# Tuning a nanobody against a DUF3850 protein

The target is a DUF3850 domain-containing protein from Thomasclavelia: MVHEKLKMKGRHEIMIKTHELDVTASKFSELLESNYKIIKQNDYEQNDYILFREIETVEEEVSYTSKSQLTQIKQIINDEGIKEGYVLAVLNKI

The starting binder is a nanobody: QVQLVESGGGLVQAGGSLRLSCAASGRTDNIDAMGWFRQAPGKEREFVAVVWLDNGNTDYAHSVKGRFTISRDNAKNTVYLQMNSLKPEDTAVYYCAVLVRESPRILYWYWGQGTQVTVSS

In silico complex, binder last:
Amino acid sequence: MVHEKLKMKGRHEIMIKTHELDVTASKFSELLESNYKIIKQNDYEQNDYILFREIETVEEEVSYTSKSQLTQIKQIINDEGIKEGYVLAVLNKI
Amino acid sequence: QVQLVESGGGLVQAGGSLRLSCAASGRTDNIDAMGWFRQAPGKEREFVAVVWLDNGNTDYAHSVKGRFTISRDNAKNTVYLQMNSLKPEDTAVYYCAVLVRESPRILYWYWGQGTQVTVSS
């Protein structure tokens, strides 16, 4: 981790991680309507970015539709009302 | 290693325009996007604009939509930010940024040294 950041020697700031997540068309549409999303638990941290990429399945083949949405994590909530193994991400759409 | 060189910053009156440039050199085969972030004193660095290299799509922060335009020179690995109708709240250090794919699902933003933009009333 530290060694990868040092490969960018002309930079003085900590790199910000972007997580890439595939989402179905219906889940992608939900991003347009709300500022939060339930996602599978991972090493998410506040201020990380999530790049949501829309996928479609045609005859058992998964492909990207070219739709994407870059978001920034404002808060990660892991509370009693959320399924085990999942978190609620409060997002700022870019 | 990728290296980023920004230029075009300066002092401008409100309502004016500036054009920022950034050239990427070195390793560029794992870059998915080029863009701009900015940081005003005492504030966190914030996203401004991005262009996706594979399809040319662009995205903008809400605060700059309609005023700023990101574009790319395909031949030179150079990205530009045309900033119109500038406001004092646009005052910040502007960082050229590249989104580098480090693994199948993890990318990182890397920034240049930044160029100062100051918008006076």
């Amino acid at each position: 981790m530290v060694h990868e950041k040092l490969k960018m020697k002309g930079r003085h700031e900590i790199m910000i991680k972007t997580h890439e997540l595939d989402v179905t068309a219906s889940k992608f549409s939900e991003l347009l309507e709300s500022n939060y999303k339930i996602i599978k638990q991972n090493d998410y941290e506040q201020n990380d970015y999530i790049l949501f990429r829309e996928i479609e399945t045609v005859e058992e083949e998964v492909s990207y539709t070219s739709k994407s949405q870059l978001t920034q994590i404002k808060q990660i909530i892991n509370d009693e009302g959320i399924k085990e193994g999942y978190v609620l991400a409060v997002l700022n759409k870019i | 290693q990728v290296q980023l060189v920004e230029s075009g910053g300066g002092l401008v009156q409100a309502g004016g325009s500036l054009r920022l440039s950034c050239a990427a050199s070195g390793r560029t085969d794992n870059i998915d996007a080029m863009g701009w972030f900015r940081q005003a004193p005492g504030k966190e660095r914030e996203f401004v604009a991005v262009v996706w290299l594979d399809n040319g799509n662009t995205d903008y922060a809400h605060s700059v939509k309609g005023r700023f335009t990101i574009s790319r020179d395909n031949a030179k690995n150079t990205v530009y930010l045309q900033m119109n109708s500038l406001k004092p709240e646009d005052t910040a250090v502007y960082y050229c940024a590249v989104l580098v794919r480090e693994s199948p699902r993890i990318l990182y933003w890397y920034w240049g040294q930044g160029t100062q933009v100051t918008v006076s009333s």

The site centers on the target strand from I16 to E20. The binder's CDR3 loop runs alongside it, pairing backbone to backbone. Target M15 lies at one end and the acidic E20 and D22 at the other, with Y49, L51 and R53 on a neighboring strand.

All structures and binding effects here come from prediction, not from laboratory tests. Residues are numbered sequentially along each chain, without an antibody numbering scheme. Each candidate makes its replacements in the working design, the best binder so far.

## R to E at position 101

Binder R101, in CDR3, forms a salt bridge with target E20 but also sits near the positive R53. Relative to the working design, the replacement seems to strongly disfavor complex formation, and it is dropped. No reliable pose emerges. Repulsion from E20 probably outweighs any attraction to R53.

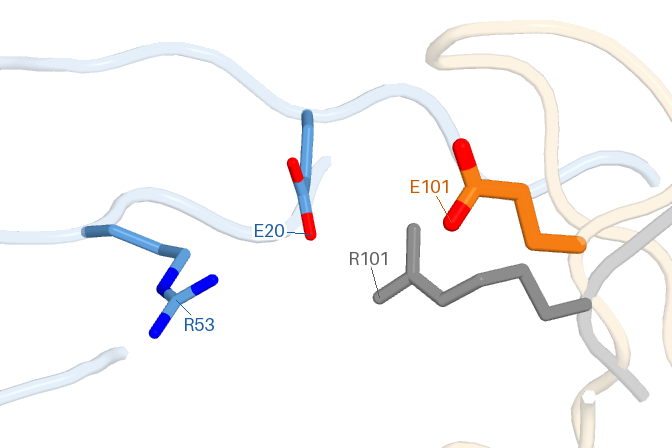
R to E at position 101 with target E20 and R53; close-ups show old side chains in gray, new ones in orange and target residues in blue. The close-ups each come from a single predicted structure, whose polar contacts are dashed; the description keeps to bonds found in a majority of the models.

## R to T at position 101, R to G at 105, Y to L at 110

Both binder arginines pair with target E20, and R105 also reaches D22 and Y64. Binder Y110 rests on target M15. These CDR3 replacements are predicted to be very detrimental to binding and are discarded. The placement becomes uncertain, plausibly because the acidic patch loses its partners.

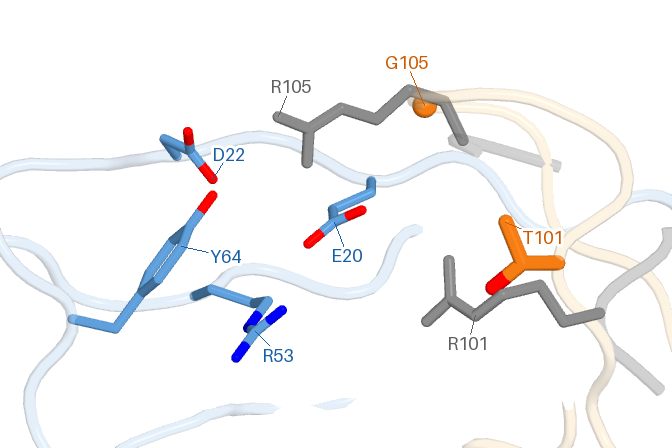
R to G at position 105 and R to T at 101, with target E20, D22, R53 and Y64.

## Y to N at position 108

Binder Y108 lies against target M15 and K17. Following this replacement, the binder is expected to bind less tightly, so tyrosine stays.

N108 keeps only M15. Binder I106 also loses target K17, and W109 loses its backbone hydrogen bond to target I16. The broad ring may help seat this whole stretch of CDR3.

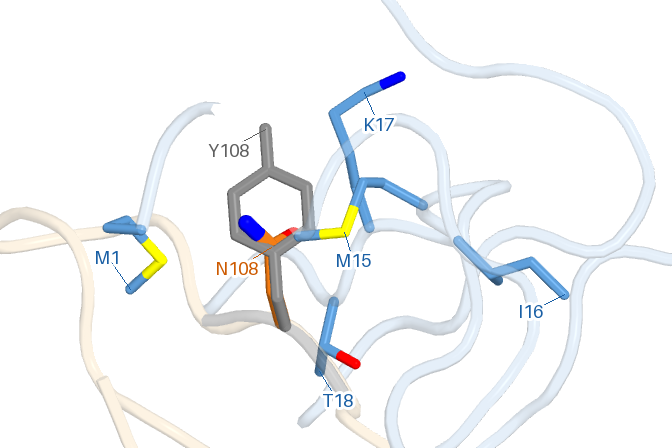
Y to N at position 108, with target M1, M15, I16, K17 and T18.

## W to F at position 109

Binder W109 touches target Y49 and bonds to I16 through its backbone. In the model, phenylalanine seems to favor complex formation, and this candidate becomes the working design.

The pose shifts, and F109 meets target Y49 and L70. The backbone bond disappears, as do framework contacts from binder F37 to target Y49 and from W111 to I16. A smaller ring may fit this hydrophobic spot more comfortably.

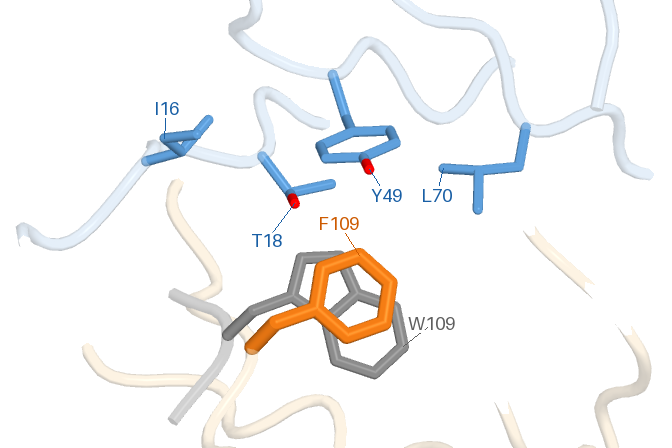
W to F at position 109, with target I16, T18, Y49 and L70.

## L to F at position 99

Binder L99, in CDR3, rests on target T18. Applied to this binder, the replacement is predicted to be detrimental to binding, so leucine stays.

In a shifted pose, F99 adds target L51 and L70, while CDR2 gains contacts with target R53 and S66. This richer interface does not explain the setback.

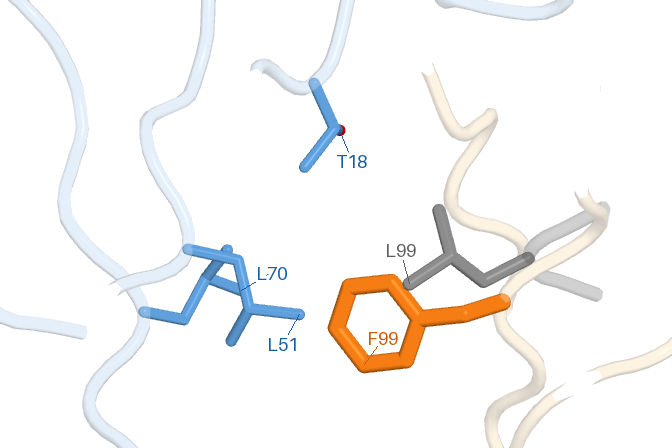
L to F at position 99, with target T18, L51 and L70.

## D to E at position 54, L to F at 99, I to V at 106

Binder D54, in CDR2, grazes target R53, while L99 touches T18 and I106 lies against K17 and H19. This candidate is expected to bind far less tightly and is set aside. It has no dependable pose. Valine may cover the strand less well, but its effect is not isolated.

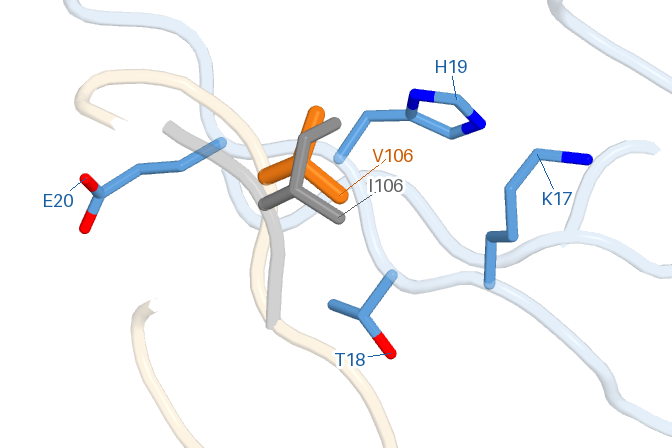
I to V at position 106, with target K17, T18, H19 and E20.

## R to N at position 105

Binder R105 lies along target E20, bonds to its backbone and forms salt bridges with E20 and D22. Modelled against the working design, asparagine seems to strongly disfavor complex formation, and arginine stays.

This replacement alone leaves the pose unresolved. Asparagine can still make backbone bonds, so the likely loss is arginine's reach and charge.

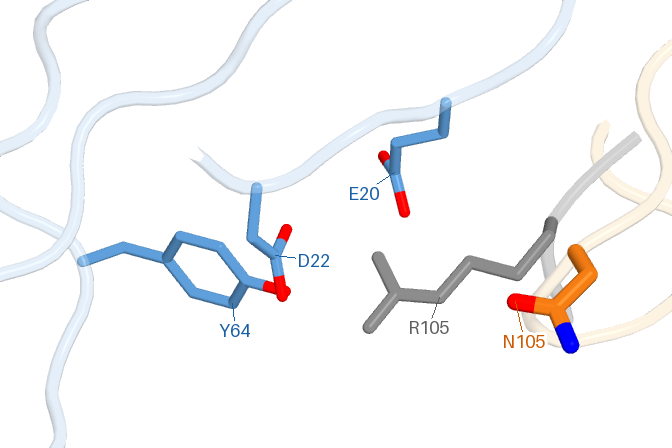
R to N at position 105, overlaid on the earlier design's pose, with target E20, D22 and Y64.

## D to S at position 29, D to A at 32, D to E at 54

In the binder's CDR1, D29 has no lasting contact and D32 sits near the like-charged target E20. Binder D54 only brushes target R53. The combination is predicted to benefit binding, and all three replacements enter the working design.

S29 and A32 make no stable contacts, but E54 forms a salt bridge with target R53. As the pose shifts, binder F37 gains target L70, R45 pairs with E4, and W52 meets R53. Less repulsion and a longer acidic side chain could both contribute.

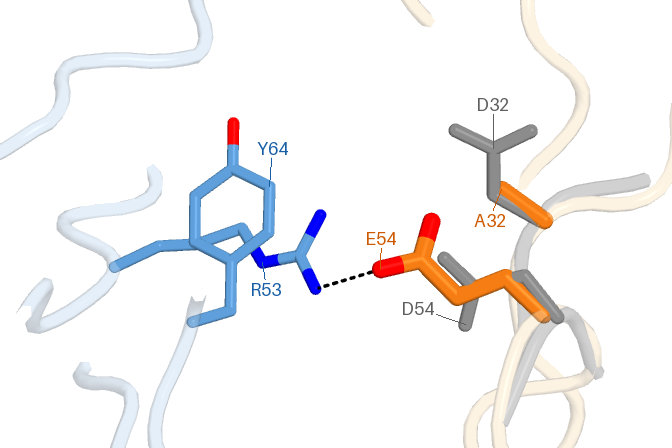
D to E at position 54 and D to A at 32, with the old binder overlaid on the new pose beside target R53 and Y64.

## N to Y at position 57, R to M at 105, Y to L at 108

Binder N57, in CDR2, touches target S66, R105 engages E20 and D22, and Y108 now spans M15 through K17. After these replacements, predicted binding is much weaker, and none is kept. The model finds no convincing arrangement. Methionine is long but cannot form salt bridges, which may be part of the cause.

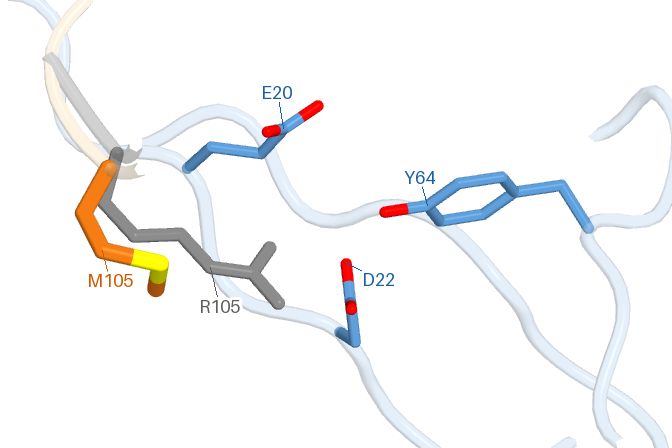
R to M at position 105, with target E20, D22 and Y64.

## R to F at position 105, Y to E at 108, Y to D at 110

Binder R105 pairs with the target's acidic patch, Y108 covers M15 through K17, and Y110 now touches M1 and H3. The replacements seem to strongly disfavor the computed complex and are dropped. No clear pose remains, perhaps because the salt bridges are lost while acids replace the packing rings.

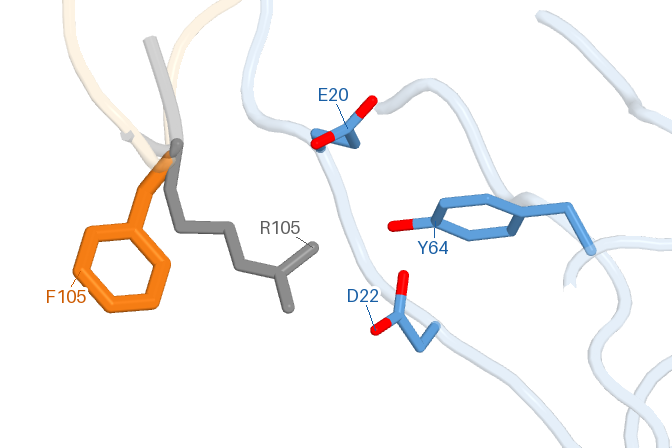
R to F at position 105, overlaid on the earlier design's pose, with target E20, D22 and Y64.

## I to Y at position 106, Y to R at 108, Y to K at 110

Binder I106 contacts target K17 and H19, Y108 covers M15 through K17, and Y110 meets M1 and H3. This set is predicted to be highly detrimental to binding and is not adopted. Its placement is unreliable. Tyrosine could crowd position 106, and flexible charged chains may substitute poorly for the rings.

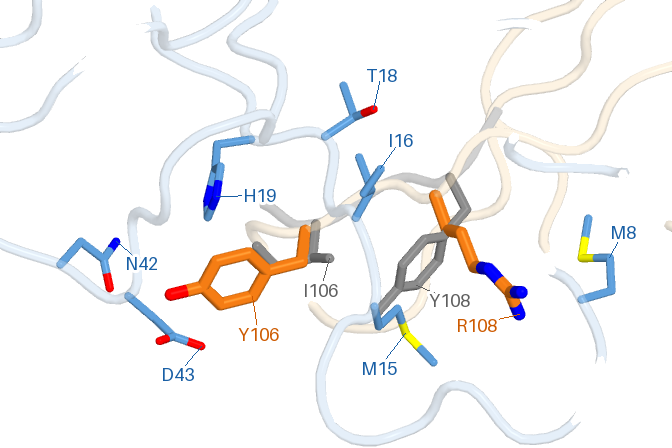
I to Y at position 106 and Y to R at 108, with target M8, M15, I16, T18, H19, N42 and D43.

## L to K at position 99, Y to T at 108, Y to R at 110

Binder L99 touches target T18, while the tyrosines rest on M15 through K17 and on M1 and H3. With these replacements, the binder is expected to bind far less tightly, so the working design stands. The pose is undetermined. Burying lysine or shrinking position 108 could each be costly.

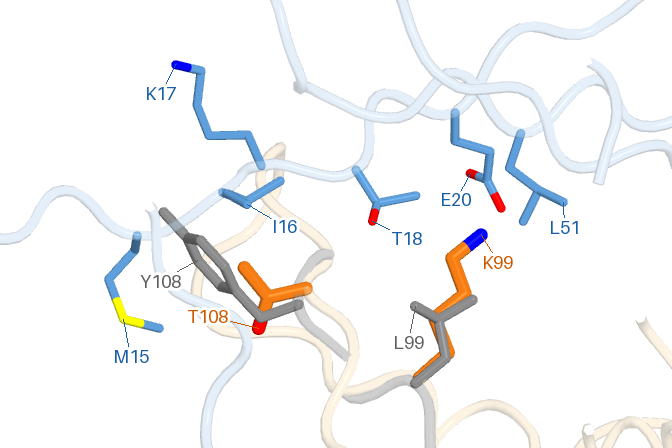
Y to T at position 108 and L to K at 99, overlaid on the earlier design's pose, with target M15, I16, K17, T18, E20 and L51.

## W to Y at position 52, R to K at 105, L to F at 107

Binder W52, in CDR2, lies against target L51 and R53. Binder R105 pairs with target E20 and D22, and L107 touches E20 and bonds to the T18 backbone. In the prediction, this candidate seems to strongly disfavor complex formation, and it is discarded.

No trustworthy pose appears even though position 105 stays positive. Arginine's shape may matter, but the other replacements cloud that inference.

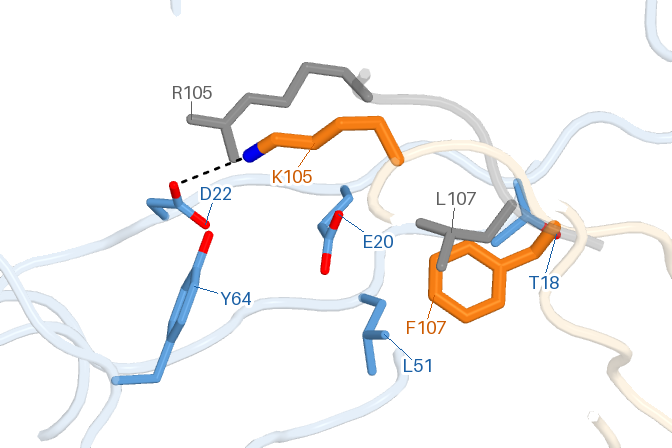
R to K at position 105 and L to F at 107, with target T18, E20, D22, L51 and Y64.

## W to Y at position 52, L to F at 99, E to V at 102

Binder W52 contacts target L51 and R53, L99 rests on T18, and E102, in CDR3, has no regular partner. Together the replacements are predicted to benefit binding, and they join the working design.

The pose shifts. Y52 lies against target R53 and S68 and hydrogen-bonds to S68. F99 reaches target T18, L51 and L70, while V102 stays out of steady contact. Binder D59 bonds to the target's S68 backbone, and F109 trades L70 for packing and a backbone bond with I16. Binder R45 loses target E4, and Y108 loses I16.

F99 was unfavorable on its own earlier, so its effect may depend on its neighbors. No one replacement can take the credit.

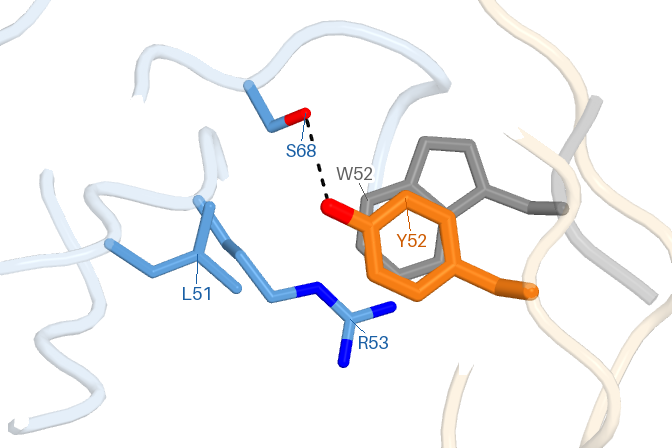
W to Y at position 52, with target L51, R53 and S68.

## D to T at position 59, P to A at 104, L to Q at 107

Binder D59, in CDR2, touches target S66 and bonds to the S68 backbone. In CDR3, P104 skims target E20, and L107 rests on T18 and pairs with its backbone. Following these replacements, binding is expected to be much weaker, and they are dropped. The model cannot settle on a placement. A lost hydrogen bond, a looser loop or poorer hydrophobic packing could each be responsible.

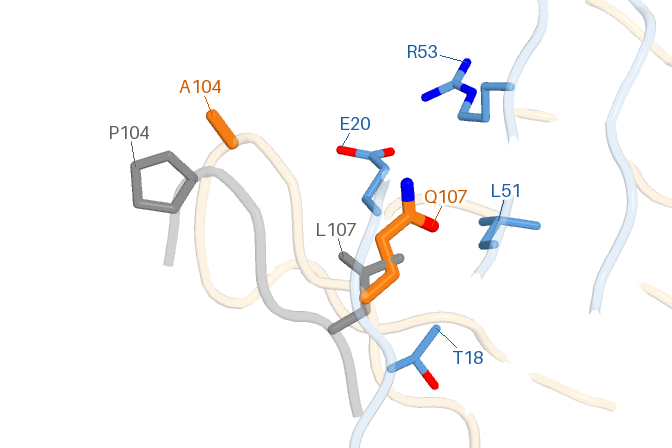
L to Q at position 107 and P to A at 104, overlaid on the earlier design's pose, with target T18, E20, L51 and R53.

## F to L at position 99, R to H at 101, R to L at 105

Binder F99 contacts target T18, L51 and L70, while both arginines pair with E20 and R105 also reaches D22. Relative to the working design, the modelled candidate seems to strongly disfavor complex formation and is not kept. It lacks a credible pose, plausibly because neither leucine nor a mostly neutral histidine complements the acidic patch.

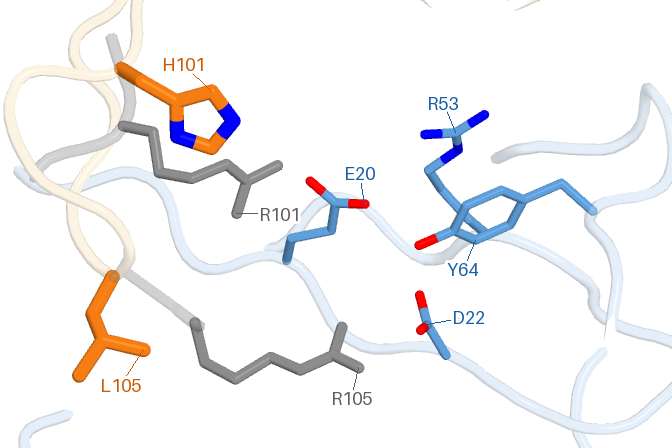
R to L at position 105 and R to H at 101, with target E20, D22, R53 and Y64.

## The resulting design

The best design overall is: QVQLVESGGGLVQAGGSLRLSCAASGRTSNIAAMGWFRQAPGKEREFVAVVYLENGNTDYAHSVKGRFTISRDNAKNTVYLQMNSLKPEDTAVYYCAVFVRVSPRILYFYWGQGTQVTVSS

It carries S29, A32, Y52, E54, F99, V102 and F109. It is predicted to bind far better than the starting nanobody, with a confidently modelled interface.

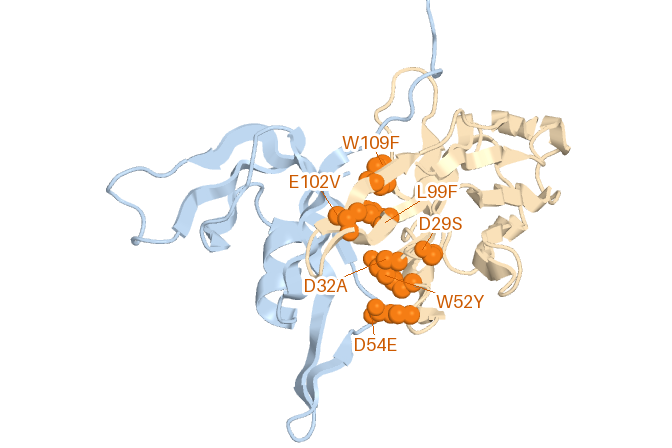
The final complex, with the target in pale blue, the binder in pale orange and side chains that differ from the start as orange spheres.

## What this target wants

The predictions favor a CDR3 that pairs with the target backbone at I16, T18 and E20, with arginines at binder positions 101 and 105 facing target E20 and D22. Along that strand, they favor an aromatic ring at binder position 108 and phenylalanine over tryptophan at 109. Hydrophobic I106, L107 and Y110 complete the binder's packing, though none was tested alone.

Beside the strand, the favored design sets binder F99 against target T18, L51 and L70, pairs E54 with R53, and offers hydrogen bonds from Y52 and D59 to S68. Those choices are supported only in combination.

The predictions argue against acidic side chains near target E20, against giving up either arginine, and against a small polar residue at binder position 108. Extra contacts alone are no guarantee that a design is predicted to bind more tightly.